Scientist: A glutamate sits among exposed leucines on our target, the FAD assembly factor SdhE from Gammaproteobacteria.

The target sequence is: MYSEAELNKFRWRSRRGMLELDLLLLPFFEEEFTNLPEKMQHTFVRLLEQDDPDLMMWFSRKAEAEDPELAGLVQMILDRVQP

Our starting design, a 94-residue minibinder, is: SRRRRIKRRIRRLLAKIRRRLARNEDFQYFILYDMARRLLEVVERGGLLDEIEEALEAMERILDGEEDEIDYEDFEEAARLFLRILRRARRAQQ

This is the structural model for those sequences.
Amino acid sequence: MYSEAELNKFRWRSRRGMLELDLLLLPFFEEEFTNLPEKMQHTFVRLLEQDDPDLMMWFSRKAEAEDPELAGLVQMILDRVQP
Amino acid sequence: SRRRRIKRRIRRLLAKIRRRLARNEDFQYFILYDMARRLLEVVERGGLLDEIEEALEAMERILDGEEDEIDYEDFEEAARLFLRILRRARRAQQ
């Protein structure tokens, strides 16, 4: 279980300053994070630690993360924005 | 009513984005679709109609051109208006 201070930190870090990333990460954090299994919550925290260029390559499907847990989470986030 | 008219505009916008997505699966079109879908959810909860119309106008401008490629300056404007709406809608639920 993450504390309120930790949740605020994750919320702040979900805002990256790149609009595409903000639009993917912030709504996912606000709507899904607390309902995720604990292991996936840890994976999301690790996703927030990645550099913006890597995140952009993964979300734009120009590359796949080598870590299968990160790749799976990226795909989950992308599935939420599809029609 | 004004709310009903706004919902109708959003649904037309969603249909137009879907048609563009059938030709171009560019990443920003998926994001645009999600923004419009979320605006519909905000309208259904009530409030923020002026802000929603402003964001709608920006999104509609993105789709006014004949080209499938999105002008990033237009995308940026729509995105910033939308994020402001999300922040305000979240505060209203507290």
């Amino acid at each position: 279980m993450y504390s309120e201070a930790e949740l605020n930190k994750f919320r702040w870090r979900s805002r990256r300053g790149m609009l595409e990333l903000d639009l993917l990460l912030l709504p996912f954090f606000e709507e899904e994070f607390t309902n995720l299994p604990e292991k996936m919550q840890h994976t999301f925290v690790r996703l927030l630690e990645q550099d913006d260029p890597d995140l952009m390559m993964w979300f734009s499907r120009k590359a796949e993360a080598e870590d299968p847990e990160l790749a799976g989470l990226v795909q989950m986030i992308l599935d939420r924005v599809q029609p | 009513s004004r709310r009903r008219r706004i919902k109708r505009r959003i649904r037309r916008l969603l249909a137009k984005i879907r048609r563009r997505l059938a030709r171009n699966e560019d990443f920003q079109y998926f994001i645009l679709y999600d923004m419009a879908r979320r605006l519909l959810e905000v309208v259904e909860r009530g409030g923020l109609l002026d802000e929603i119309e402003e964001a709608l106008e920006a999104m509609e401008r993105i789709l006014d051109g004949e080209e499938d490629e999105i002008d990033y300056e237009d995308f940026e404007e729509a995105a910033r208006l939308f994020l402001r709406i999300l922040r305000r809608a979240r505060r209203a639920q507290q």

How does it sit?

Colleague: Its second and fourth helices cover the target's Leu19, Glu20 and Leu23, and the second also meets the target's tail, Arg80 to Pro83. All structures and binding outcomes here come from computation, not measurement. Each candidate is compared with the parent sequence, the best design so far.

Scientist: What does E76I do in the binder's fourth helix?

Colleague: It is predicted to impair binding. Isoleucine lies against the target's Leu19, as glutamate did, so the greasier side chain finds no new partner. The binder's Arg87 also comes near the target's Arg15, a possible source of repulsion.

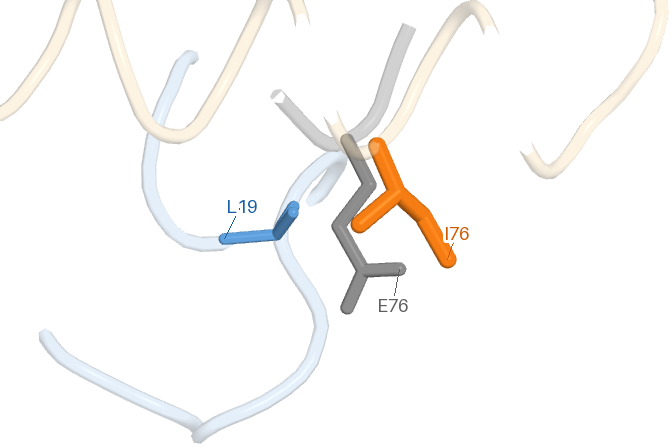
E76I beside target Leu19, with the old side chain gray, the new one orange and target residues blue. Each close-up shows one of several predicted models, with close polar atoms joined by dashes; only those that persist from model to model count as bonds in the text.

Scientist: And F30L with A79G?

Colleague: That candidate outperforms in silico and becomes the parent sequence. Leu30, in the second helix, keeps the target's Gln82 but lets go of Pro83. Gly79, in the fourth, only grazes the target's Leu19 and Leu23, while binder Phe75 replaces binder Arg80 against Leu19. Smaller residues may let the helices settle, though neither substitution can be credited alone.

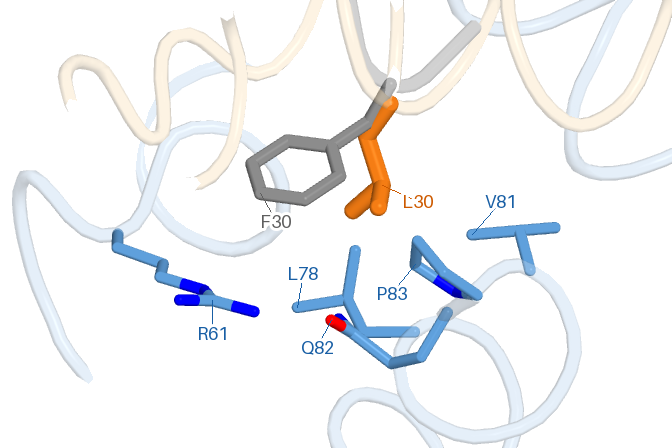
F30L with target Val81, Gln82 and Pro83.

Scientist: What about Y33H and Y72V?

Colleague: They score level with the parent sequence, which stays. Histidine rests on the target's Pro83 as tyrosine did. Val72, in the fourth helix, gives up tyrosine's packing and hydrogen bond with the target's Glu20, suggesting these are dispensable.

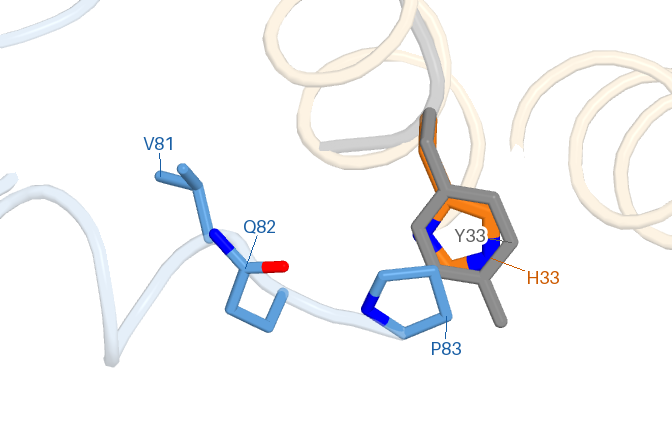
Y33H with target Val81, Gln82 and Pro83.

Scientist: How do R37F and G79V fare?

Colleague: They score far below the parent sequence. Binder Arg37 had hydrogen-bonded to the backbone of the target's Arg80 and Gln82, which a phenylalanine side chain cannot do, and valine adds bulk near the target's leucines. The candidate has no reliable predicted placement, so the cause is uncertain.

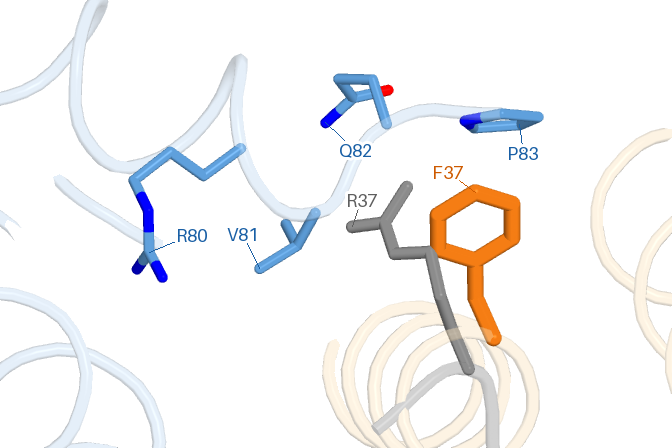
R37F with target Arg80, Val81, Gln82 and Pro83.

Scientist: And R3M, in the first helix?

Colleague: Predicted binding is unchanged. Neither side chain makes lasting contact with the target.

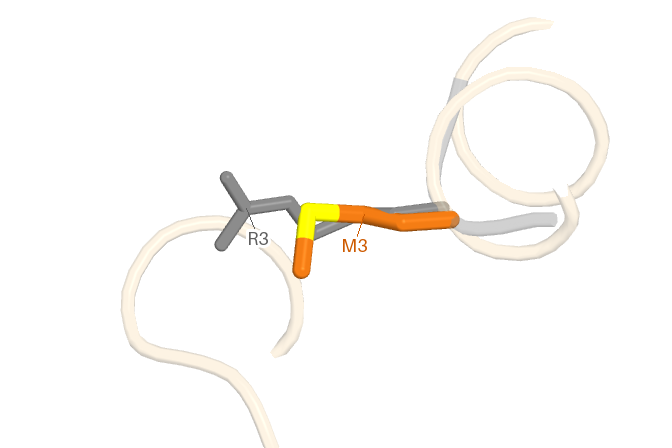
R3M, with no target residue close enough to be drawn.

Scientist: What does F27L do in the second helix?

Colleague: It is predicted to improve binding and is carried forward. Phenylalanine spread across the target's Glu20, Leu24, Met56, Phe59 and Ser60, whereas leucine concentrates on Leu24 and Phe59. A compact hydrophobic side chain may fit this patch more comfortably, despite touching less of it.

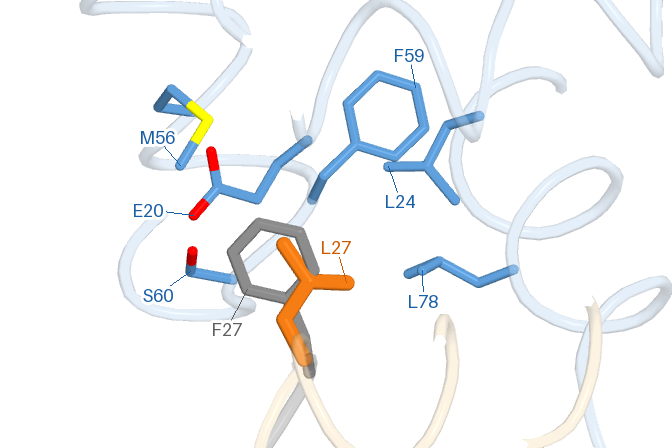
F27L with target Glu20, Leu24, Met56, Phe59 and Ser60.

Scientist: What happens with L21E and R80H?

Colleague: The pair underperforms in silico. Glu21, in the first helix, puts a charge where leucine met the target's nonpolar Pro83. His80, in the fourth, only brushes the target's Leu19, losing arginine's salt bridge to Asp22 but also its unfavorable closeness to Arg15. Binder Arg37 loses its bond to target Gln82 too.

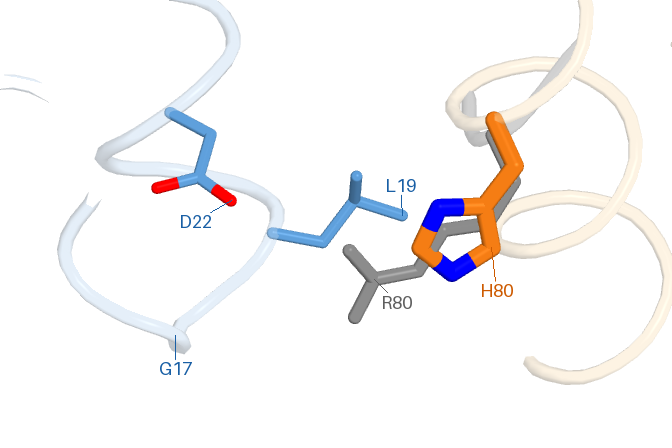
R80H with target Gly17, Leu19 and Asp22.

Scientist: And Y72K?

Colleague: It scores about the same as the parent sequence. Lysine could pair with the target's Glu20, but it forms no stable contact to replace tyrosine's.

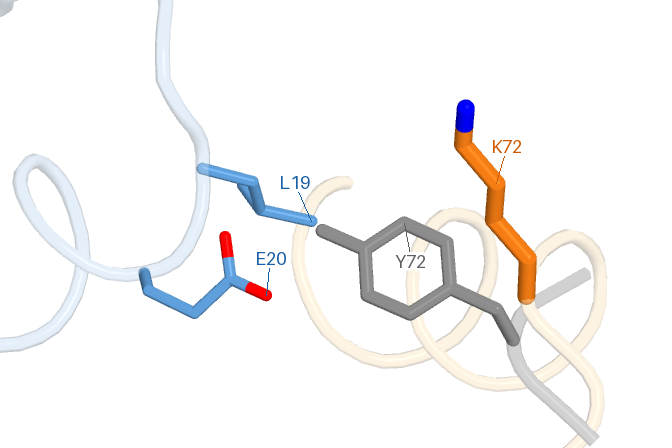
Y72K with target Leu19 and Glu20.

Scientist: What about Y33R with L86F?

Colleague: They make no real difference in silico. Arg33 keeps the target's Pro83 and hydrogen-bonds to the Val81 backbone. Phe86, in the fourth helix, extends from the target's Pro27 to Glu30. Losses may offset these gains, as binder Leu21 leaves target Pro83 and binder Arg37 releases target Gln82.

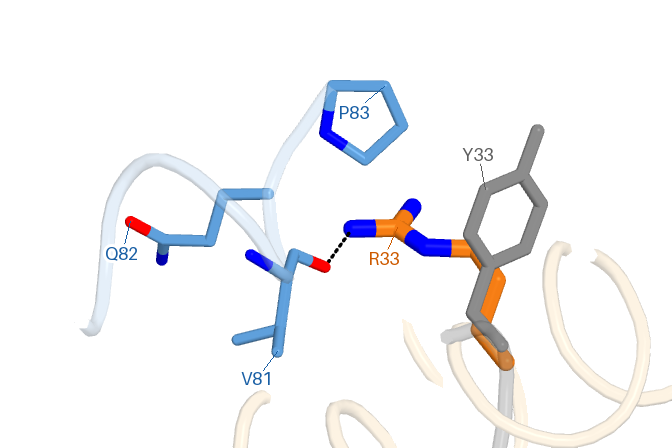
Y33R with target Val81, Gln82 and Pro83.

Scientist: And R80H alone?

Colleague: It scores on a par with the parent sequence. Histidine again gives up both the attraction to the target's Asp22 and the repulsion from Arg15, which may cancel. That points to L21E as the likely liability in the earlier pair.

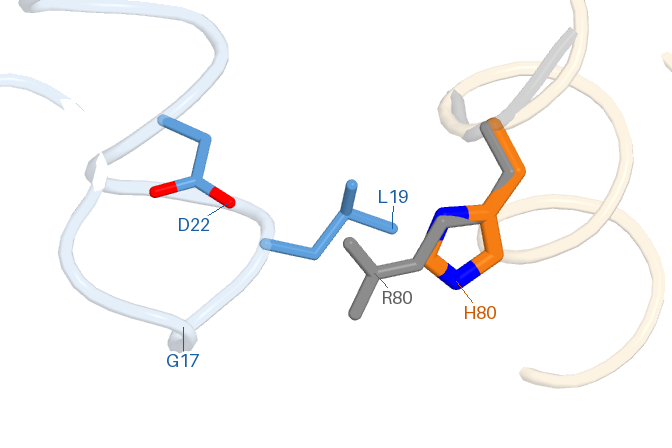
R80H with target Gly17, Leu19 and Asp22.

Scientist: How does Y72H do?

Colleague: Predicted binding holds steady. Histidine does not keep tyrosine's hold on the target's Glu20, again at no apparent cost.

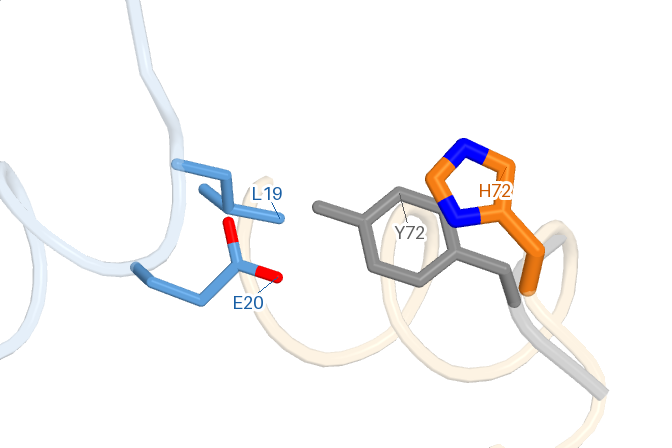
Y72H with target Leu19 and Glu20.

Scientist: What comes of L27R and Y33F?

Colleague: They are predicted to impair binding severely. Arg27 abandons the target's Leu24 and Phe59 for Ser60 and a salt bridge with Glu20, while Phe33 covers Gln82 as well as Pro83. Binder Tyr72 loses target Glu20, and binder Glu41 nears the like-charged target Glu31. I suspect the loss of hydrophobic packing at binder position 27, but neither substitution is isolated.

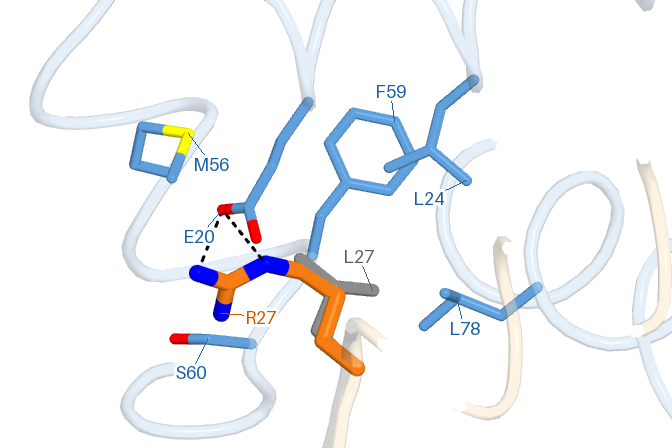
L27R with target Glu20, Leu24, Phe59 and Ser60.

Scientist: And Y72N?

Colleague: It scores neither above nor below the parent sequence. Asparagine can hydrogen-bond, but seems too short to hold the target's Glu20 as tyrosine does.

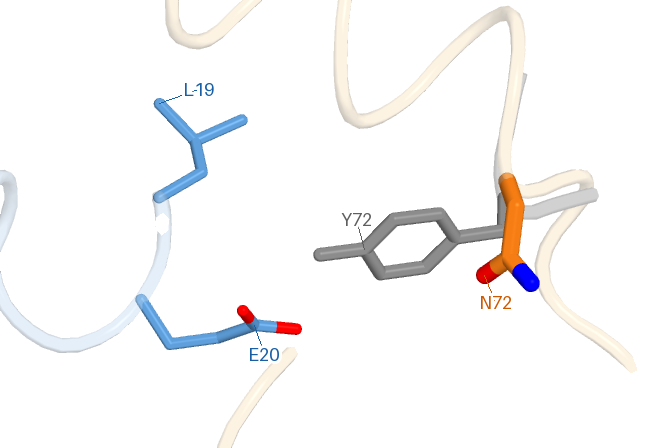
Y72N with target Leu19 and Glu20.

Scientist: What about R37L with Y72M?

Colleague: This candidate underperforms in silico. Leu37 loses arginine's bonds to the backbone of the target's tail, and Met72 only skims the target's Glu20. Given the tolerance at binder position 72, R37L is the likelier cause, though the two may act together.

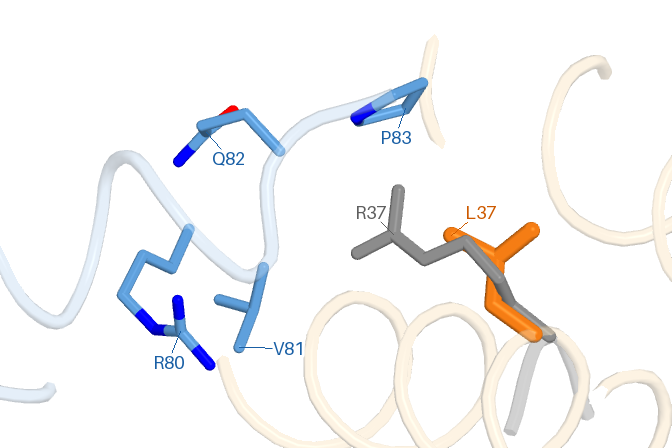
R37L with target Arg80, Val81, Gln82 and Pro83.

Scientist: And G79V with L83W?

Colleague: The predicted outcome is a tie. Val79 sits against the target's Leu19 and Leu23, and Trp83, also in the fourth helix, spreads from Leu23 to Asp22, Leu26 and Pro27. But binder Ile31 loses target Leu24 and binder Phe75 loses target Leu23, so the bulk seems merely to redistribute packing. Valine at binder position 79 is evidently tolerable in this setting.

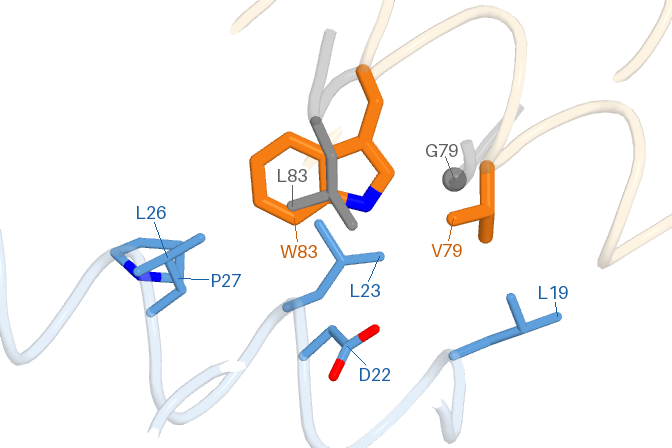
L83W and G79V with target Leu19, Asp22, Leu23, Leu26 and Pro27.

Scientist: How do R37I and L86F compare?

Colleague: They score about even with the parent sequence. Ile37 loses the bonds to the target's tail, while Phe86 adds the target's Glu30 and binder Tyr33 picks up the target's Gln82. Those gains may compensate, so arginine at binder position 37 does not look indispensable.

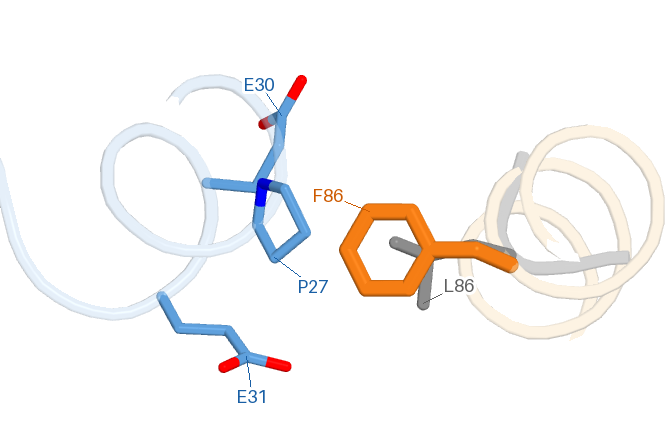
L86F with target Pro27, Glu30 and Glu31.

Scientist: What about I31L and Y72R?

Colleague: Together they score above the parent sequence and replace it. Leu31, in the second helix, meets the same target residues as isoleucine: Glu20, Leu23 and Leu24. Arg72 swaps tyrosine's hydrogen bond for a salt bridge with the target's Glu20, and binder Leu83 gains target Pro27. The charge pairing, leucine's different shape, or both could be responsible.

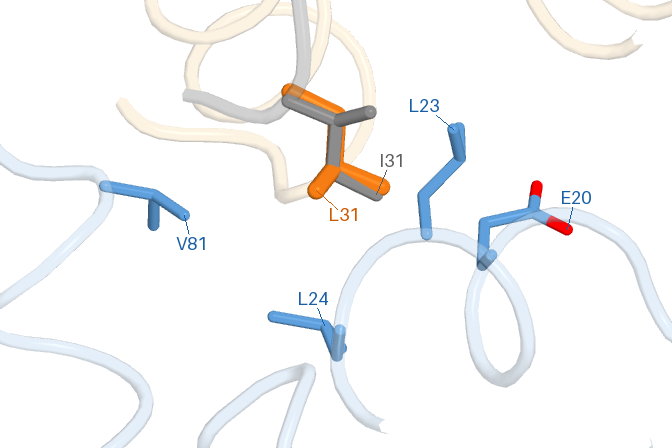
I31L with target Glu20, Leu23 and Leu24.

Scientist: And K7A with Y33W?

Colleague: Predicted binding is much the same, so neither is kept. Binder position 7, in the first helix, stays clear of the target. Trp33 rests on the target's Pro83 like tyrosine. Binder Arg37 loses its backbone bonds and binder Leu83 leaves target Pro27, without evident penalty.

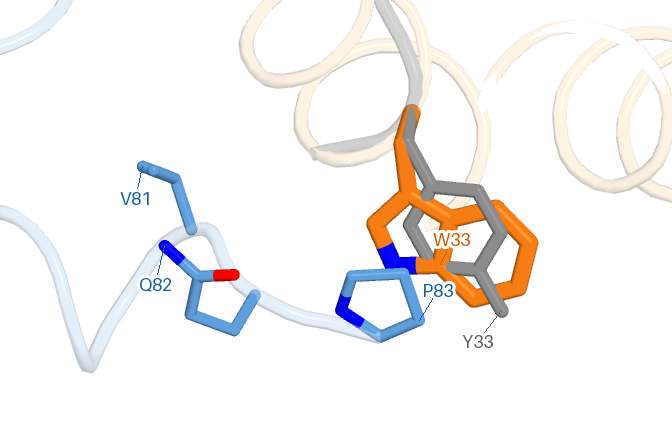
Y33W with target Val81, Gln82 and Pro83.

Scientist: Which design comes out best overall?

Colleague: The one carrying F27L, F30L, I31L, Y72R and A79G. It scores far above the starting design, with a confidently predicted interface.

Its sequence is: SRRRRIKRRIRRLLAKIRRRLARNEDLQYLLLYDMARRLLEVVERGGLLDEIEEALEAMERILDGEEDEIDREDFEEAGRLFLRILRRARRAQQ

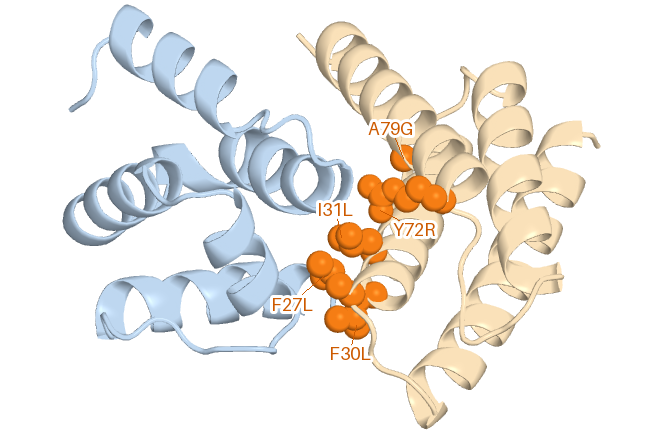
The whole final complex, with the target pale blue, the binder pale orange and the side chains that differ from the start as orange spheres.

Scientist: So what does this target want from a binder?

Colleague: The predictions favor hydrophobic side chains that fit, rather than simply larger ones. Binder Leu27 covers the target's Leu24 and Phe59, and binder Leu31, Met35, Phe75, Phe82 and Leu83 gather around the target's Leu23. Binder Leu30 and Gly79 are favored as a pair.

Polar partners complete the modelled interface. Binder Gln28 and Arg72 engage the target's Glu20, although position 72 tolerates many side chains. Binder Arg38 pairs with target Glu31, and binder Arg37 bonds to the tail's backbone, a contact worth keeping though not always needed. Binder position 33 accepts varied rings or arginine against target Pro83.

The predictions argue against isoleucine at binder position 76 and, less directly, against glutamate at 21, arginine at 27, and phenylalanine or leucine at 37.